User: The target is a PAS domain S-box-containing protein from Gammaproteobacteria, possibly just one domain of it.

Target sequence: MPTLPMLDPKLLERIVQNSEDGIVIAEQEGDDNVLIYVNKGFEKLTGYSADEILYQDCRFLQGDDRDQQALDRIRAAIQAGQACREIVRNYRKDGSMFWNELSITPVYNEEDQLTYYIGVQKDVTELMHLRHTLAQAS

Starting minibinder, 75 residues: LAKMIKGGTNEERAERRRQLEEEYPEFFGLLKRYARLINEFLDAQERGDDEEAERLFAEIAETFEAYKAARKRAQ

Backbone model:
Amino acid sequence: MPTLPMLDPKLLERIVQNSEDGIVIAEQEGDDNVLIYVNKGFEKLTGYSADEILYQDCRFLQGDDRDQQALDRIRAAIQAGQACREIVRNYRKDGSMFWNELSITPVYNEEDQLTYYIGVQKDVTELMHLRHTLAQAS
Amino acid sequence: LAKMIKGGTNEERAERRRQLEEEYPEFFGLLKRYARLINEFLDAQERGDDEEAERLFAEIAETFEAYKAARKRAQ
């Protein structure tokens, strides 16, 4: 039975449960992971249209802010073929920063022997601001 | 093909990607169609339109095979 990476049962269940989140599929291309699918939630969250970002490496959201410890942990998990969840700073098309709770799940496709990555992005900026406010009030 | 876009600033990569799109219109056309069909499939699922979802699934599978073939030709 052919396996389509976007229709993996685990991914489909997460997509249905998290339809307002940014969802992407990336394809392994050597040392890069290029976007082959983004949903409308991702376009709204980031301000980028699918037409302008498909087939680009998904790290473009980092802008010049590439020295974050969470990025090192993501890199290590990808190299180990493991899922990960990290909160990272990302930048929308208009330059504004948001805190992205990024979950990455690897999906190996035996038919073409490539690894695909399913990314779920949740904007947790308001949650991060609320936590800061509550910590100050304590 | 991704190697040809690699490097530089976000702006420089976007320009190289646009140039590659002109050189490989079939490949990028299939990629865009693949992504569009997935959104239509998820929309059909959300509204419970099982007939449309089944038809779209078949179109996605066909488009993905064509995409893989075009990817191999583009190397």

Where does the binder sit?

Advisor: It covers target strand residues including I36 and Y37, the N-terminal L4, M6 and L7, and a loop carrying L54 and Y55. The target's acidic E27, D32 and D51 also line the site. All structures and outcomes here are computed, so experiments might show something different.

User: What does N39->E + Y67->R + R71->P do to the starting template?

Advisor: Binder N39 hydrogen-bonds to target Y37, while binder Y67 and R71 both engage target E27. The variant ranks far worse, and its placement is uncertain. Proline may disrupt the third helix as well as removing salt bridges.

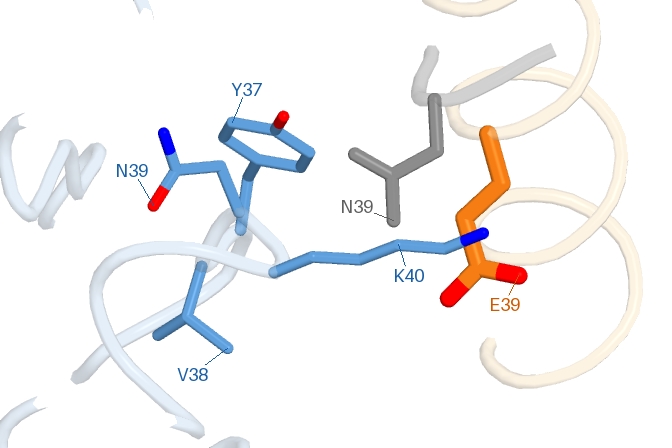
N39->E overlaid on the template's pose near target Y37 and K40, with the old side chain gray, the new orange and target residues blue. Throughout, dashed lines are the polar contacts of just the one model drawn; the text follows the consensus of the predictions, so the two can differ.

User: And A14->E + I38->V + L42->Y?

Advisor: Binder A14 grazes target Q56, I38 rests against target M6 and Y37, and L42 meets target I15. Predicted binding is much weaker. Tyrosine reaches target E13 and Q17, but glutamate finds no steady partner and valine only brushes target Y37, suggesting lost hydrophobic packing.

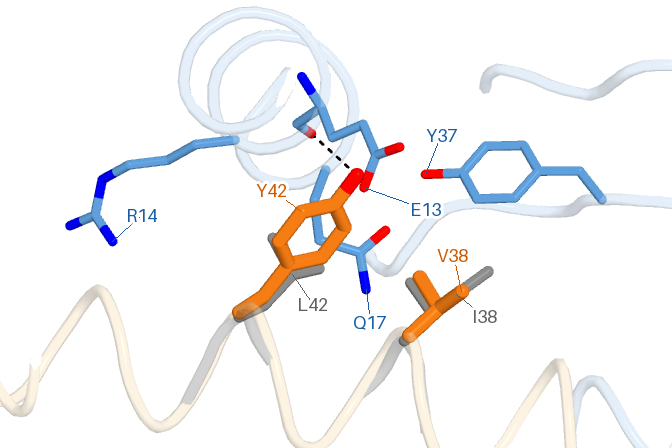
L42->Y and I38->V near target E13, Q17 and Y37, with the old binder overlaid on the new pose.

User: What about A14->I + R17->Y + I38->A?

Advisor: Besides revisiting positions 14 and 38, this replaces an arginine bonded to the backbone of target D51. It ranks far worse. Tyrosine keeps that hydrogen bond, but the binder shifts and its Y34 leaves target I36. Alanine may be too small to seat the second helix.

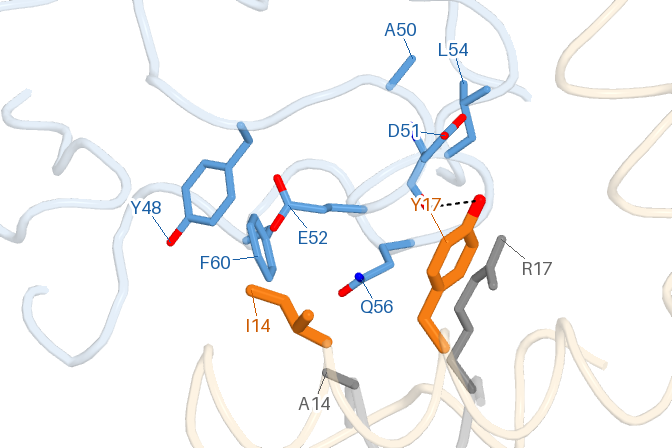
R17->Y and A14->I near target D51, E52, L54 and Q56.

User: How does L1->W + I5->W + I38->K fare?

Advisor: Binder L1 and, faintly, I5 touch target Y55, while I38 lies against target M6 and Y37. A much weaker binder is expected. No reliable arrangement emerges, though a charge in that greasy patch is plausibly costly.

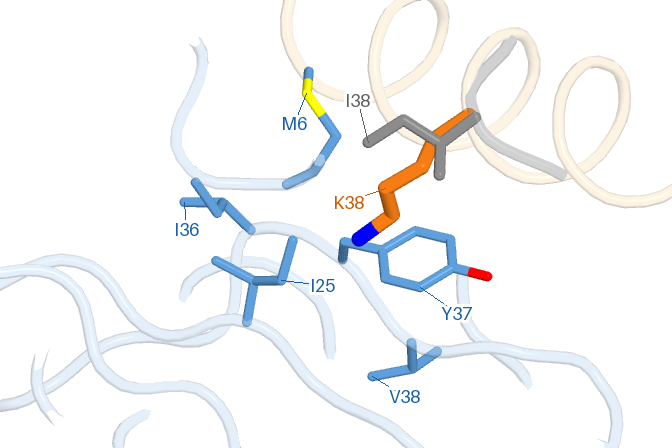
I38->K overlaid on the template's pose near target M6, I25 and Y37.

User: And R13->Y + R17->W + F41->M?

Advisor: Binder R13 sits near the like-charged target R66, R17 bonds to target D51, and F41 touches target L7. The mutations are expected to reduce affinity sharply. Tryptophan lies against target D51 and L54 without the backbone bond, and methionine has no lasting contact. Either loss could matter.

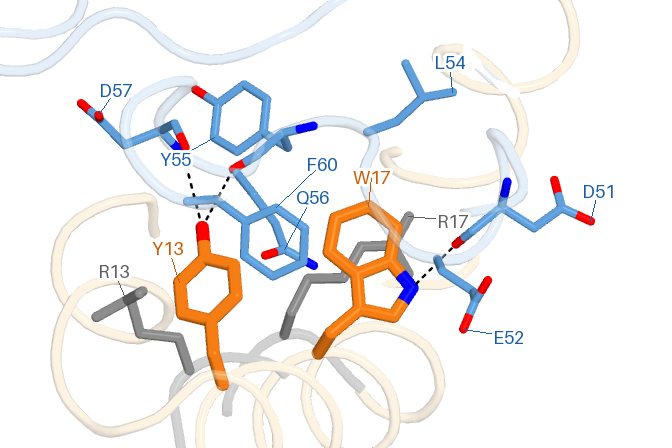
R17->W and R13->Y near target D51, L54 and Q56.

User: What happens with K6->R + A35->N + R71->K?

Advisor: Binder K6 touches target D32, A35 touches target Y37, and R71 pairs with target E27 and D112. This ranks better and becomes the template. Arginine adds a salt bridge to target D32, and lysine pairs with target E27 and E29. Asparagine reaches target L54 and hydrogen-bonds to the backbone of target V38. The added polar pairings probably help, though no mutation is tested alone.

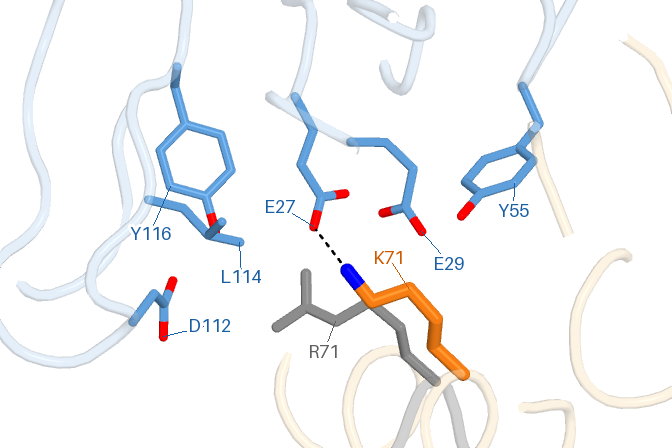
R71->K near target E27, E29 and D112.

User: How about N10->M + I38->Y + N39->G?

Advisor: Binder N10 bonds to the backbone of target F60, and binder I38 and N39 share target Y37. Predicted binding is weaker. Methionine meets target Y48 and tyrosine reaches target I25, but both asparagine hydrogen bonds disappear. Flexible glycine may also loosen the helix.

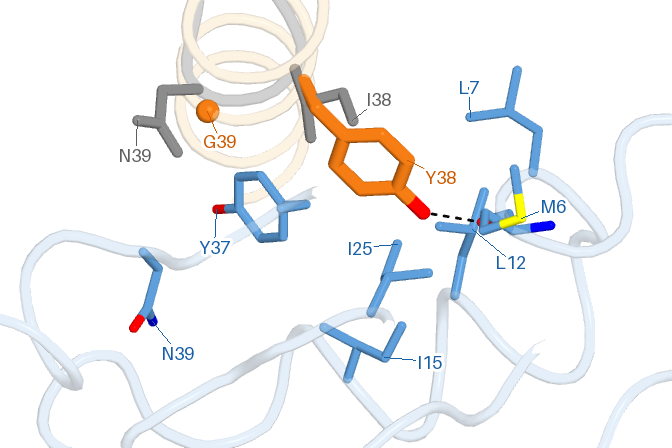
I38->Y and N39->G near target M6, I25 and Y37.

User: And R13->T + Y34->F + A61->L?

Advisor: Binder R13 is still near target R66, Y34 touches target I36, and A61 skims target L4. The variant is expected to be a stronger binder and becomes the template. Threonine removes the like-charge pairing, phenylalanine keeps target I36, and leucine settles against target L4. Less repulsion and fuller packing may both contribute.

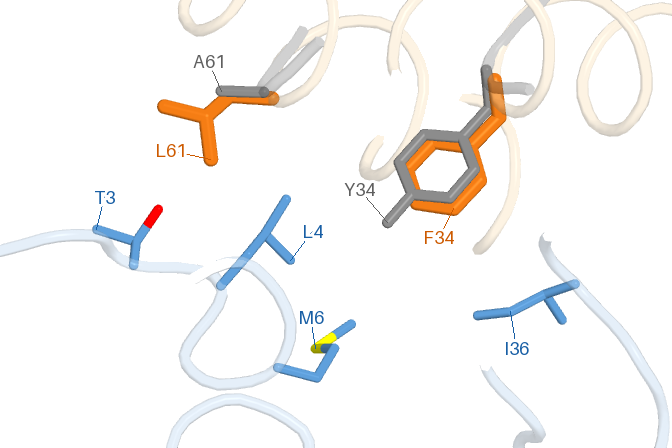
Y34->F and A61->L near target L4, M6 and I36.

User: What does N35->V + I38->Y + F57->E do?

Advisor: Binder N35 bonds to target V38, I38 now touches target L7 and Y37, and F57 covers target P2 and L7. The result ranks far worse. The binder shifts, and although tyrosine bonds to the backbone of target M6, valine cannot replace asparagine's bond. Glutamate probably suits the nonpolar target L7 poorly.

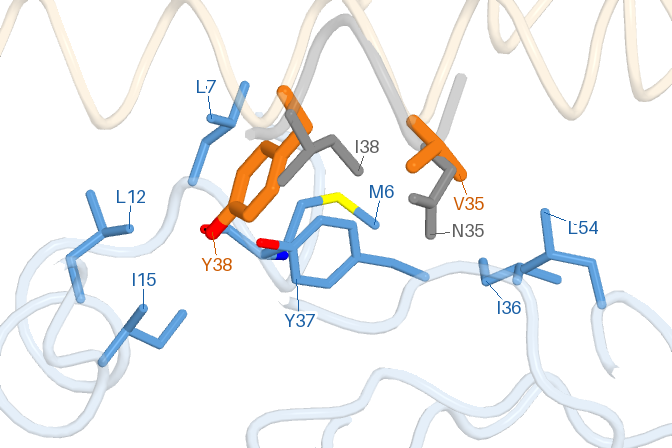
I38->Y and N35->V near target M6, L7, Y37 and L54.

User: And N35->A + L61->A + K71->R?

Advisor: These restore starting residues where the template contacts target V38, L4 and E27, respectively. They are expected to reduce affinity. Arginine keeps the salt bridge, while the alanines give up the backbone bond and most of leucine's contact, making them the likelier cause.

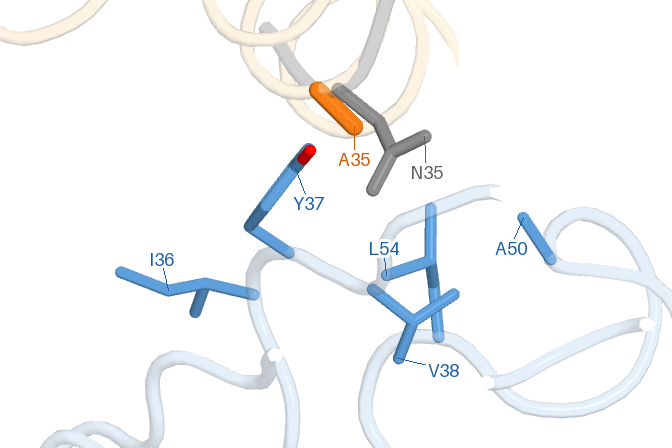
N35->A near target Y37, V38 and L54.

User: What about I5->Q + N10->R + L31->R?

Advisor: Binder I5 and N10 make only glancing contacts here, while L31 nestles among target I36, L54 and Y55. Predicted binding is far weaker. The arginines hydrogen-bond to target Y48 and the backbone of target L35, which probably cannot repay placing charge in a hydrophobic cluster.

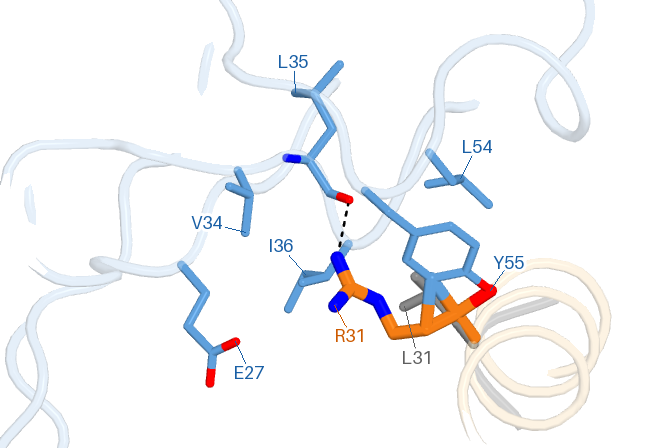
L31->R near target L35, I36, L54 and Y55.

User: How does T13->R + L31->Q + K32->R compare?

Advisor: Binder T13 brushes target Q56, L31 fills that cluster, and K32 touches target D51. It ranks worse. Binder R13 bonds to target Q56 and R32 stays on target D51, but glutamine retains only target L54. This again suggests position 31 needs a nonpolar side chain.

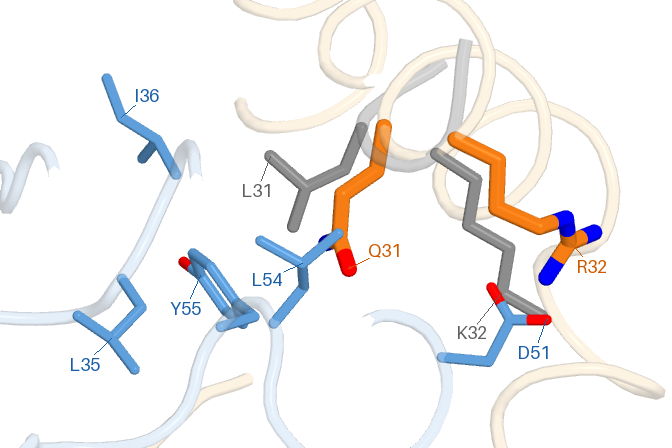
L31->Q and K32->R near target I36, D51, L54 and Y55.

User: And I5->Q + N10->Y + R17->F?

Advisor: Binder I5 and N10 are lightly engaged, and R17 bonds to the backbone of target D51 and L54. Predicted binding is about unchanged. Tyrosine lies against target Y48 and I53 and bonds to target E52, while phenylalanine meets target Y55 and Q56. These gains may offset arginine's lost bonds. The template stays.

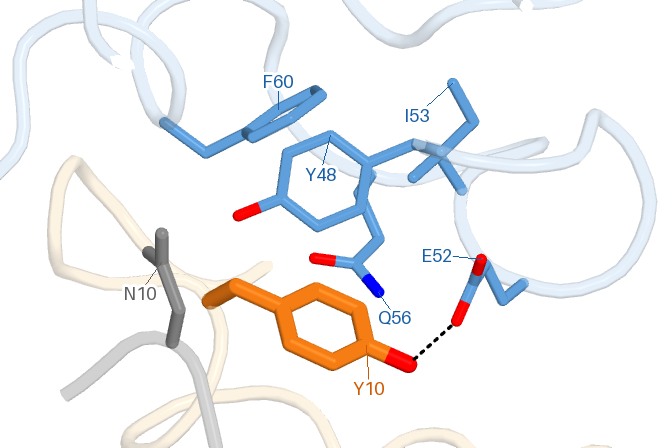
N10->Y near target Y48, E52, I53 and Q56.

User: What comes of L1->Y + I5->L + F34->V?

Advisor: Binder L1 rests on target Y55, I5 grazes it, and F34 covers target I36. A weaker binder is expected. Neither tyrosine nor valine holds a contact, and leucine merely skims target D57. Valine is probably too short to replace the ring.

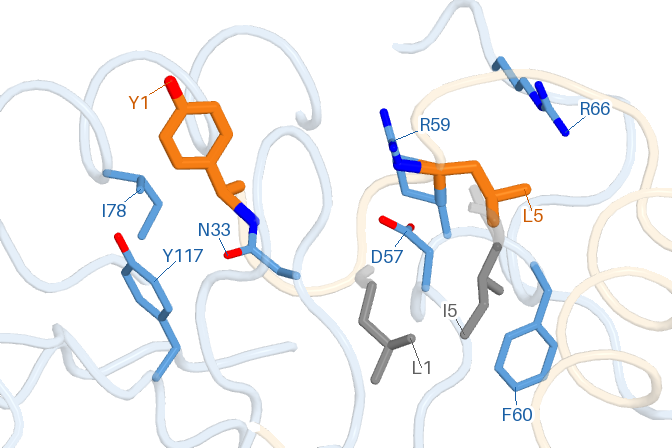
I5->L and L1->Y near target D57, R59 and F60, with the old binder overlaid on the new pose.

User: And L42->Y + K68->R + Q75->H?

Advisor: The old residues lightly touch target Y37, D112 and E29, respectively. The variant ranks about level, so the template is kept. Tyrosine bonds to the backbone of target L7 and arginine pairs with target D112, but binder F57 leaves target L7, perhaps cancelling the benefit.

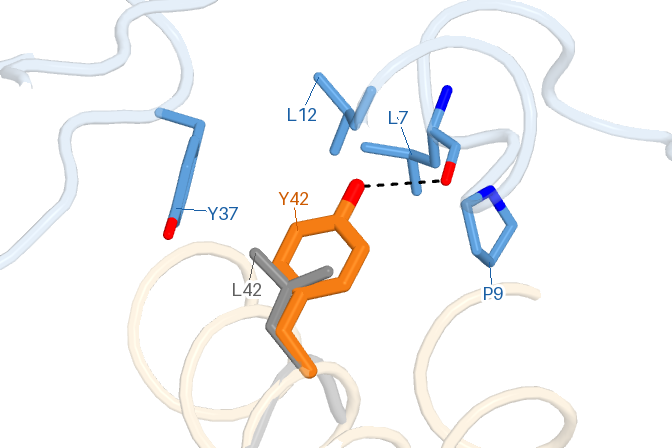
L42->Y near target L7, P9, L12 and Y37.

User: What about L31->F + K32->F + F64->I?

Advisor: Binder L31 occupies its hydrophobic cluster, K32 touches target D51, and F64 spans target L4, M6 and Y116. Predicted binding is much weaker. With no dependable placement, contacts cannot explain why, though crowding at 31 or lost aromatic reach at 64 is plausible.

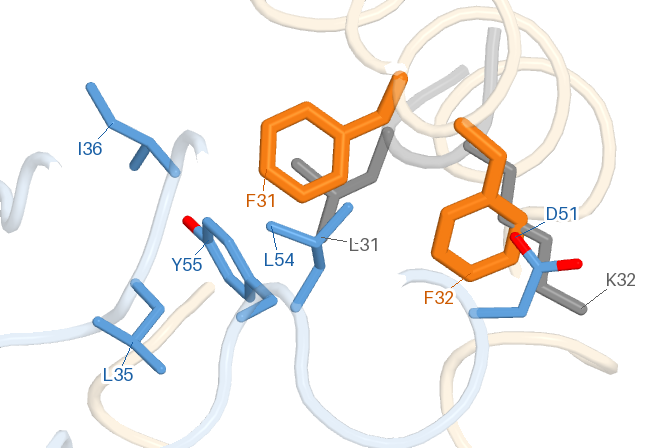
L31->F and K32->F near target I36, D51, L54 and Y55.

User: Which design ranks best overall?

Advisor: The one carrying K6->R + R13->T + Y34->F + A35->N + A61->L + R71->K, which ranks far better than the start and has a confidently predicted interface.

Final sequence: LAKMIRGGTNEETAERRRQLEEEYPEFFGLLKRFNRLINEFLDAQERGDDEEAERLFAEILETFEAYKAAKKRAQ

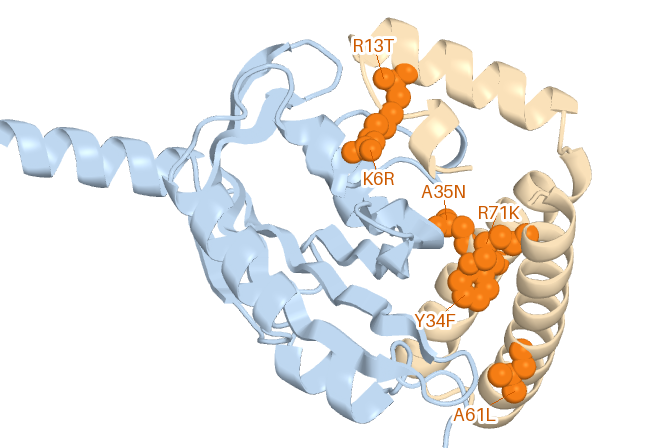
The whole final complex, with the target pale blue, the binder pale orange and side chains that differ from the start as orange spheres.

User: What does this target want from a binder?

Advisor: The predictions favor a hydrophobic center with well-fitted side chains. Binder L31 and F34 cover target I36, I38 meets target L7 and Y37, and binder F57, L61 and F64 cover the target's N-terminal stretch.

Around that center, they favor asparagines at binder 35 and 39, bonding to the target's V38 backbone and Y37. Positive residues at binder 6 and 71 face target D32 and E27, and binder Y67 also bonds to the latter. A neutral residue at binder 13 may avoid repulsion, while 10 and 17 tolerate aromatics together.

Since the mutations come in groups, each preference is an inference. The predictions argue against charging or resizing binder 31 and 38, shrinking 34 or 61, and putting proline or glycine in the contacting helices. Extra hydrogen bonds do not appear to make up for disturbed central packing.